The starting design was a nanobody modelled against a bacterial Cupin 2 conserved barrel domain protein, with CDR2, CDR3 and part of the framework resting on the target's strands and adjoining loops.

Target sequence: MTDWSNKMIEETIHRRGTTVVRRPVLAPGEAMRWHRDPYHRVSVIFKGDVLAIEYRDVLPRKHISVTPRQVDWDEPSDRIHRAVNVGDGPYEEITVFFLAHPDDVPQPDAP

Starting nanobody: EVQLVESGGGLVQAGGSLRLSCAASGFTVSSVNMGWYRQAPGKQRVVVASILKTGSTAYPDSVKGRFTISRDNAKNTVYLQMNSLKPEDTAVYYCAKDTNSGRNPKFHWGQGTQVTVSS

The two are predicted to dock like this:
């Protein structure tokens, strides 16, 4: 059992008031943690090709394209999901979360 | 009105090949992400091929090298070429349009076409 293949790098690189900036990085095959996204967010893609989006419920996984300099606005959702890097190279984004309160968690875990 | 009509399913012996077609209307197949999904009795519907609006394709390991998705933009049709078929590939195959490029799902499904692979 190797945990390195499922470890992702994720860091909070800025926090001020109700704004949090995070930087997730996924090697090929790595997945983000299962989480909810209760807040609006804007993502800028720095590296990537293809993600698979997996859902905790009965919805089938889907593939989405991601390209450098792509900017995504994502709306809040209570749906538990995760992204998996199914491309051959690294995936990197920077995401700005717009929280309701300064101490809110931007992407609460839902193991 | 968005419509997706699958065809080309049938009964085939293991090791054989089939080509499925998905004729689309109400939208342009190259403008959205398209996929083939399958559902065996009592199982969840799962993706077996995707062709993204960028032209990139993706496959799960279970079919990689055996299945090929393609599209013909002039005919507004998406295809699934299935080679080296196995009994485990027996399922109803669905064409899907995904209008949400983001992480939240927004699928439109066809009616499905049965593929049965006999040993």
């Amino acid at each position: 059992m190797t945990d390195w293949s499922n470890k992702m790098i994720e860091e909070t690189i800025h926090r001020r008031g109700t704004t949090v900036v995070r930087r997730p990085v996924l090697a090929p095959g790595e997945a983000m943690r299962w989480h909810r996204d209760p807040y609006h967010r804007v993502s800028v893609i720095f590296k990537g090709d293809v993600l698979a989006i997996e859902y905790r419920d009965v919805l089938p996984r889907k593939h989405i394209s991601v390209t450098p300099r792509q900017v995504d606005w994502d709306e809040p959702s209570d749906r538990i999901h995760r992204a998996v890097n199914v491309g051959d190279g690294p995936y990197e984004e920077i995401t700005v979360f717009f929280l309701a309160h300064p101490d809110d968690v931007p992407q609460p875990d839902a193991p | 009105e968005v419509q997706l009509v699958e065809s080309g399913g049938g009964l085939v012996q293991a090791g054989g090949s089939l080509r499925l077609s998905c004729a689309a209307s109400g939208f342009t197949v190259s403008s959205v992400n398209m996929g083939w999904y399958r559902q065996a009795p009592g199982k969840q519907r799962v993706v077996v091929a995707s062709i993204l609006k960028t032209g990139s394709t993706a496959y799960p390991d279970s079919v990689k090298g055996r299945f090929t998705i393609s599209r013909d933009n002039a005919k507004n049709t998406v295809y699934l070429q299935m080679n080296s078929l196995k009994p485990e590939d027996t399922a109803v195959y669905y064409c899907a349009k995904d209008t949400n490029s983001g992480r939240n799902p927004k699928f439109h499904w066809g009616q499905g076409t049965q593929v049965t692979v006999s040993s």

Residues are numbered sequentially along each chain, not by an antibody scheme. The interface centred on the target segment from Pro60 to Ser65. The binder's Tyr37, Phe107 and Trp109 surrounded target Pro60, its CDR2 covered target His63, and its CDR3 held target Lys62 through backbone hydrogen bonds and a salt bridge from Asp98. All structures and effects described here were computed, and none was measured in the laboratory. Each design added one mutation to the parent sequence, meaning the best design up to that point.

F107Q, in CDR3, was predicted to be strongly deleterious. Phe107 had packed against target Pro60 and Lys62, and with glutamine the complex could not be modelled reliably. The loss of a broad nonpolar face was a plausible cause.

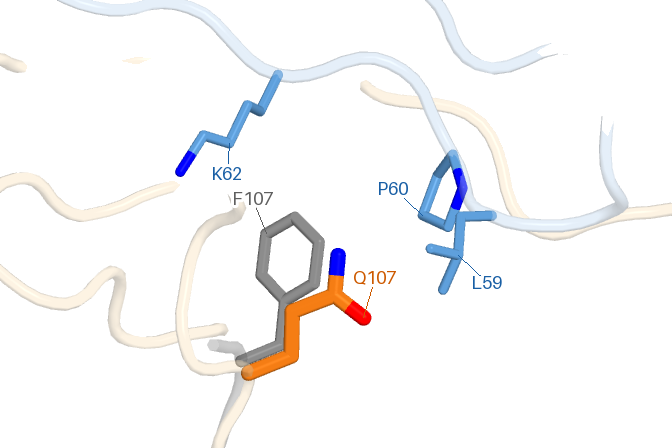
F107Q is overlaid on the parent pose near target Leu59, Pro60 and Lys62, with the old side chain gray, the new one orange and target residues blue. The close-ups each come from a single predicted structure, whose polar contacts are dashed; the discussion ignores those that don't recur across predictions.

K106E, in CDR3, was predicted to be beneficial and was carried forward. Neither lysine nor glutamate made a lasting contact with the target, so the contacts did not explain the gain.

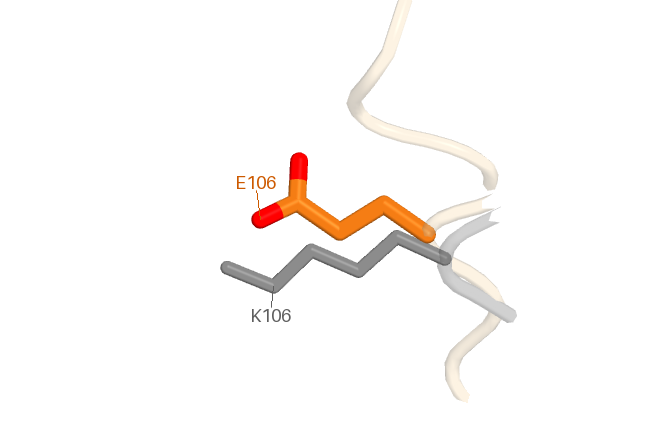
K106E is shown with no target residue close enough to draw.

For P105A, in CDR3, the prediction was neutral, and proline was kept. It had rested against target Tyr55, Leu59 and Arg79, whereas alanine only grazed Tyr55, Leu59 and Lys62. Binder Thr54 gained packing on target Ser65, so the proline contacts may have been dispensable or compensated.

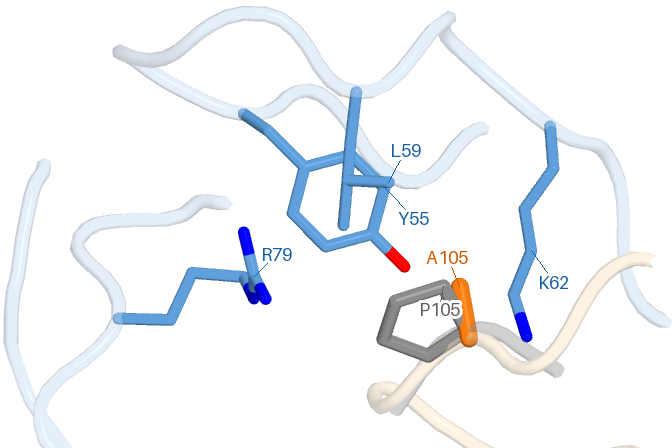
P105A is shown with target Tyr55, Leu59, Lys62 and Arg79.

The CDR2 mutation L52S was predicted to be severely deleterious. Leucine had spanned target Val50, His63, Ile64 and Ser65, and the serine design gave no dependable binding arrangement. A small polar side chain probably could not cover this strand surface.

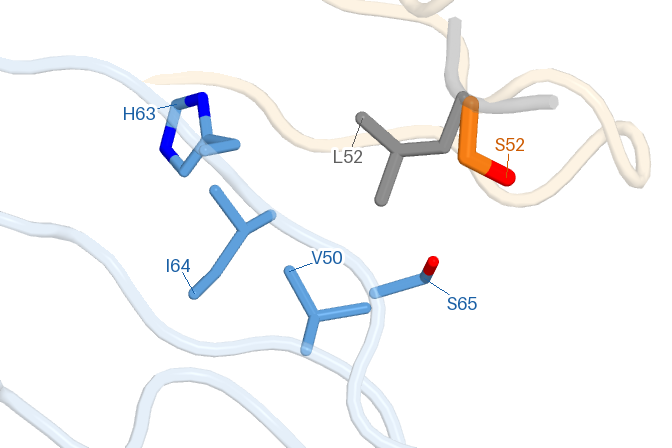
L52S is overlaid on the parent pose beside target Val50, His63, Ile64 and Ser65.

A58V, also in CDR2, had a beneficial predicted effect and entered the parent sequence. Alanine had touched only target His63, while valine also reached Val50, suggesting that its extra methyl groups filled a small nonpolar gap. Elsewhere, binder Arg103 gained packing on target Ile64 and a salt bridge to Asp74.

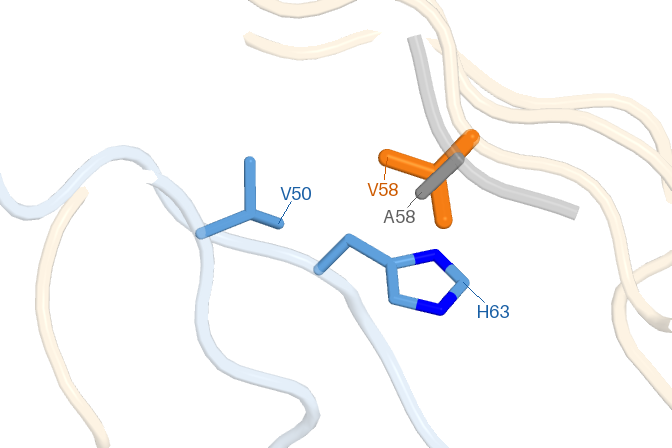
A58V is shown with target Val50 and His63.

F107K was predicted to be strongly deleterious. The ring's packing on target Leu59, Pro60 and Lys62 gave way to a positive charge near Lys62. Binder Val47 and Thr54 also lost contacts, although Asn33 and Ser101 gained some. Since uncharged glutamine had also fared badly, lost packing was the likely common cause, with repulsion perhaps adding to it.

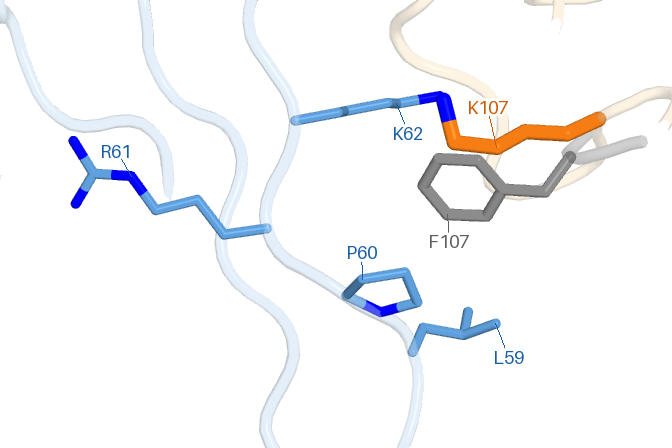
F107K is shown with target Leu59, Pro60, Arg61 and Lys62.

S56R, in CDR2, was predicted to be beneficial and was retained. Serine had scarcely reached target Asp49, whereas arginine lay against that loop residue and formed a salt bridge with it. The pairing apparently outweighed the loss of binder Leu52's packing on target Val50 and binder Thr54's hydrogen bond to target Ser65.

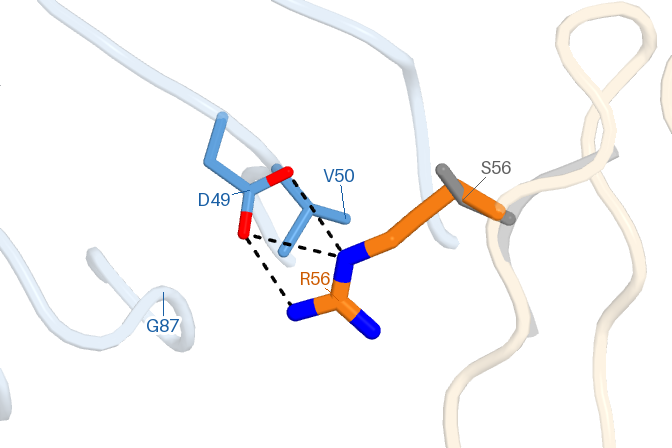
S56R is shown with target Asp49, Val50 and Gly87.

For V58Y, the predicted effect was strongly deleterious. Tyrosine kept valine's contact with target His63 but lost the one with Val50, possibly because the ring was too large to settle against both.

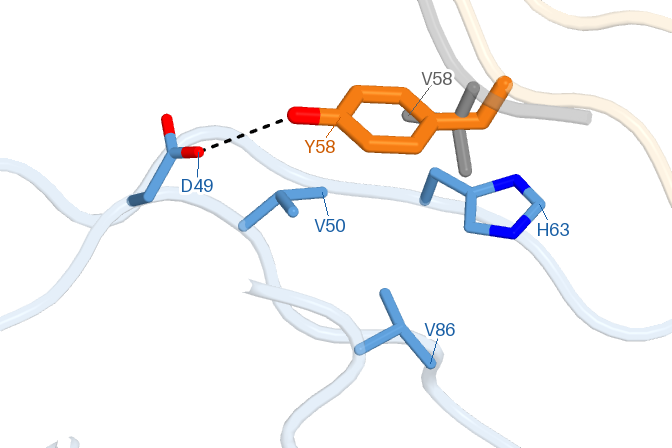
V58Y is shown with target Asp49, Val50, His63 and Val86.

R103H, in CDR3, was predicted to be neutral, leaving the parent sequence unchanged. Arginine had formed salt bridges with target Asp72, Asp74 and Glu93 and a hydrogen bond with Tyr91. Histidine lost these, kept the packing on target Ile53 and the backbone hydrogen bond to Tyr55, and added packing on His81. The salt bridges thus seemed to offer little net benefit, perhaps partly because arginine also lay near the like charge of target Arg41.

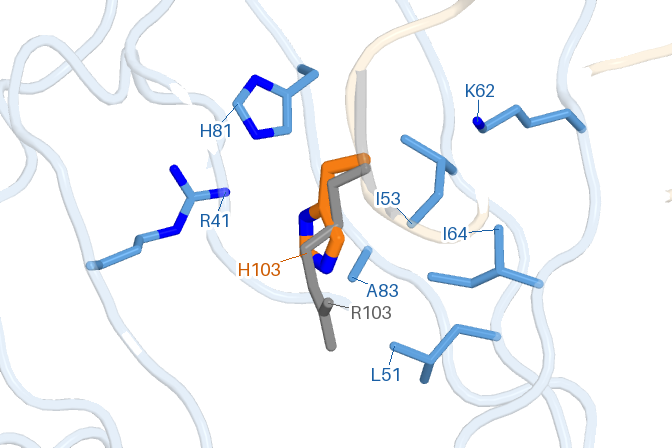
R103H is shown with target residues including Arg41, Ile53, Ile64 and His81.

L52S, made this time in the updated parent sequence, was again predicted to be severely deleterious. Leucine's packing on target His63, Ile64 and Ser65 shrank to a marginal contact with Ser65, and binder Ser50 and Val47 lost contact with target His63 and Arg61, respectively. New contacts from binder Ser101 and Asn104 did not compensate, suggesting that leucine helped seat its neighbours.

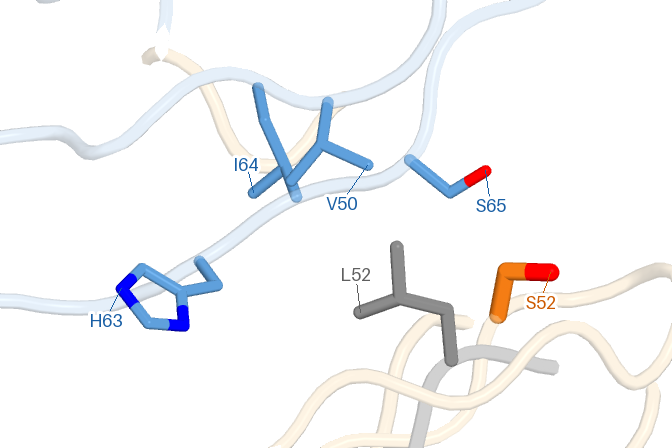
L52S is shown with target Val50, His63, Ile64 and Ser65.

The CDR3 mutation S101T was neutral in the prediction and was not adopted. Both side chains merely brushed target Ile64, so the added methyl group found no new partner.

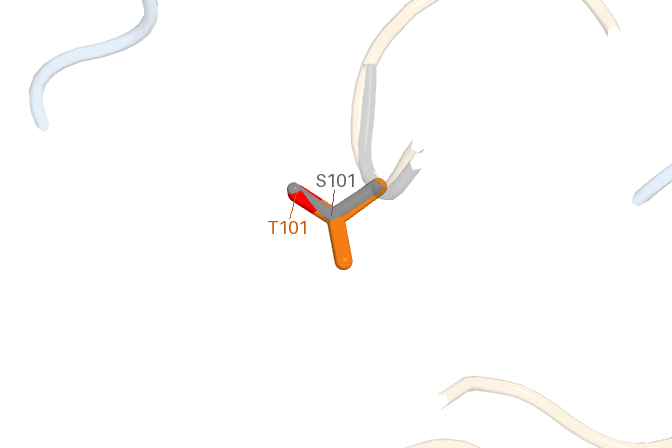
S101T is shown without target residues, none being near enough to draw.

L52I was predicted to be deleterious. Isoleucine preserved the packing on target His63, Ile64 and Ser65 and added Val50, so the contacts alone did not account for the result. Branching nearer the backbone may have fitted less well, although the penalty was smaller than with serine.

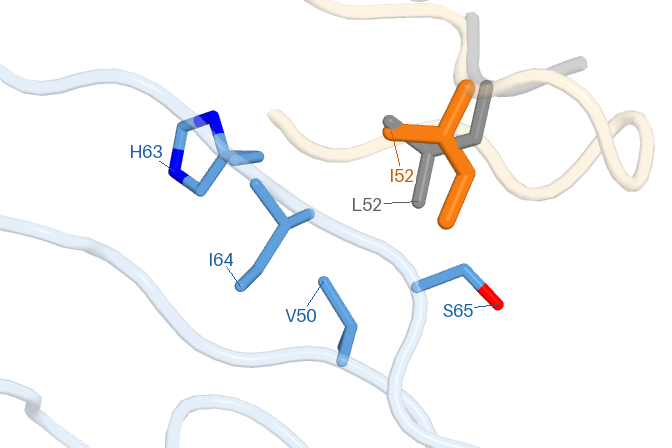
L52I is shown with target Val50, His63, Ile64 and Ser65.

V58H had a deleterious predicted effect. Histidine stayed on target His63 but exchanged Val50 for Val86. As with tyrosine, a ring appeared less suited to this site than compact valine.

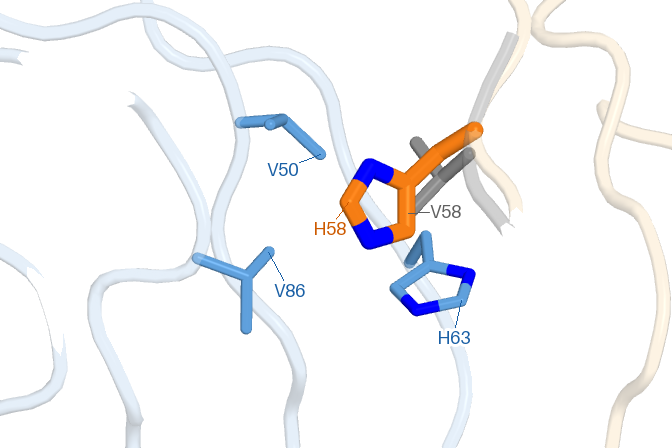
V58H is shown with target Val50, His63 and Val86.

N100W, in CDR3, was predicted to be deleterious. The backbone hydrogen bond to target Lys62 disappeared, and tryptophan found no stable partner. Binder Val58 lost target Val50 as binder Leu52 gained it, and binder Arg103 traded packing on target Ile53 for Asp72. The bulky ring may therefore have disturbed how the loops sat.

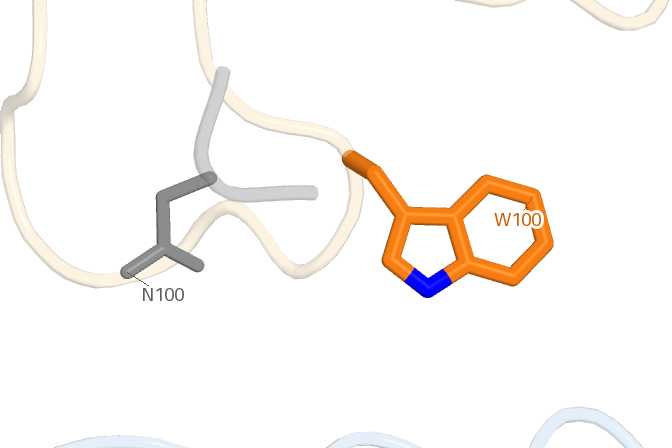
N100W is shown with the parent binder overlaid on the new pose and no target residue close enough to draw.

For R103K, the prediction was neutral, and arginine stayed. Lysine kept the packing on target Ile53 and the backbone hydrogen bonds to Tyr55 and Asp74, and remained near Arg41. Only the salt bridge to target Asp74 survived, again implying that the full charged network was unnecessary.

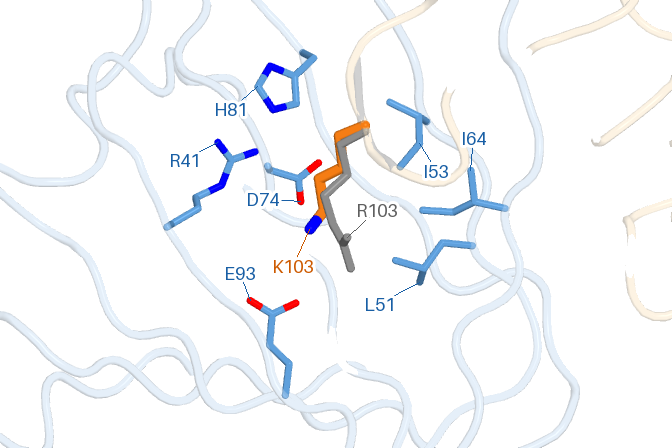
R103K is shown with target residues including Arg41, Ile53, Asp74 and Glu93.

T54S, in CDR2, was predicted to be neutral and was not carried forward. Threonine made only a glancing contact with target Ser65 in this parent sequence and serine made no persistent one, so there was probably little to lose.

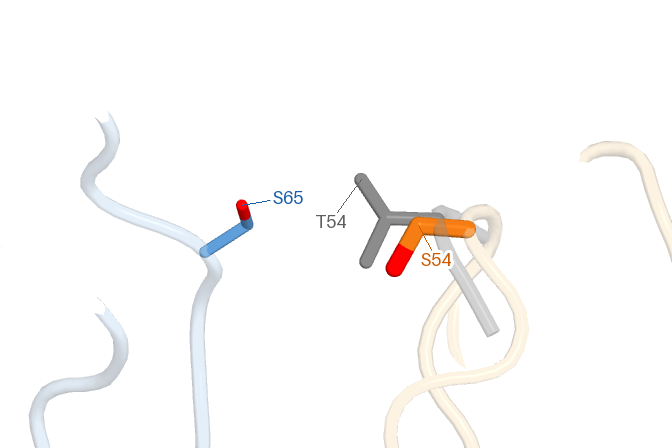
T54S is shown with target Ser65.

R103F was predicted to be deleterious. Phenylalanine kept the backbone hydrogen bond to target Tyr55 and lay against Arg41, Asp74, Ser77 and His81, but lost the salt bridges and the packing on Ile53. Binder Asn104 also lost its hydrogen bond to the backbone of target Glu75, and binder Pro105 left target Arg79. Because histidine had been tolerated without salt bridges, this repositioning was a likelier cause than the loss of charge.

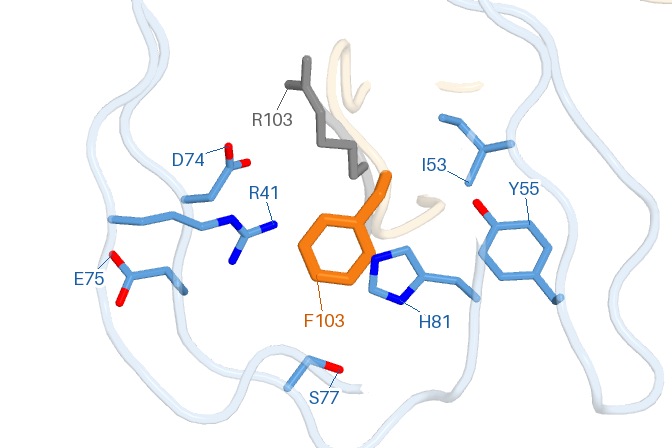
R103F is shown with target residues including Arg41, Ile53, Tyr55, Asp74, Ser77 and His81.

The best design combined K106E, A58V and S56R. It was predicted to be far better than the starting nanobody, and its interface was modelled with confidence.

Final nanobody: EVQLVESGGGLVQAGGSLRLSCAASGFTVSSVNMGWYRQAPGKQRVVVASILKTGRTVYPDSVKGRFTISRDNAKNTVYLQMNSLKPEDTAVYYCAKDTNSGRNPEFHWGQGTQVTVSS

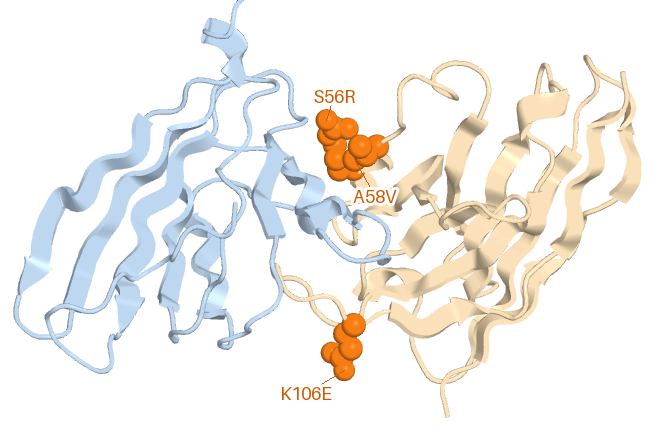
The final complex is shown with the target pale blue, the binder pale orange and the side chains changed by S56R, A58V and K106E as orange spheres.

Overall, the predictions favored a binder that covered the target from Leu59 to Ser65 with well-fitted nonpolar side chains. These were phenylalanine at binder position 107 against target Leu59, Pro60 and Lys62, leucine at 52 across target His63 to Ser65, and valine at 58 against target Val50 and His63. They also favored arginine at 56 to pair with target Asp49, asparagine at 100 with its backbone hydrogen bond to target Lys62, and glutamate at 106 for reasons the contacts did not reveal. The framework contacts and the salt bridge from binder Asp98 remained in the final design but were not probed by mutation.

Binder position 103 accepted arginine, lysine or histidine, all of which kept contact with target Ile53, and positions 54, 101 and 105 tolerated the small changes tried. The predictions disfavored polar or positive replacements at 107, serine or even isoleucine at 52, rings at 58, tryptophan at 100 and phenylalanine at 103.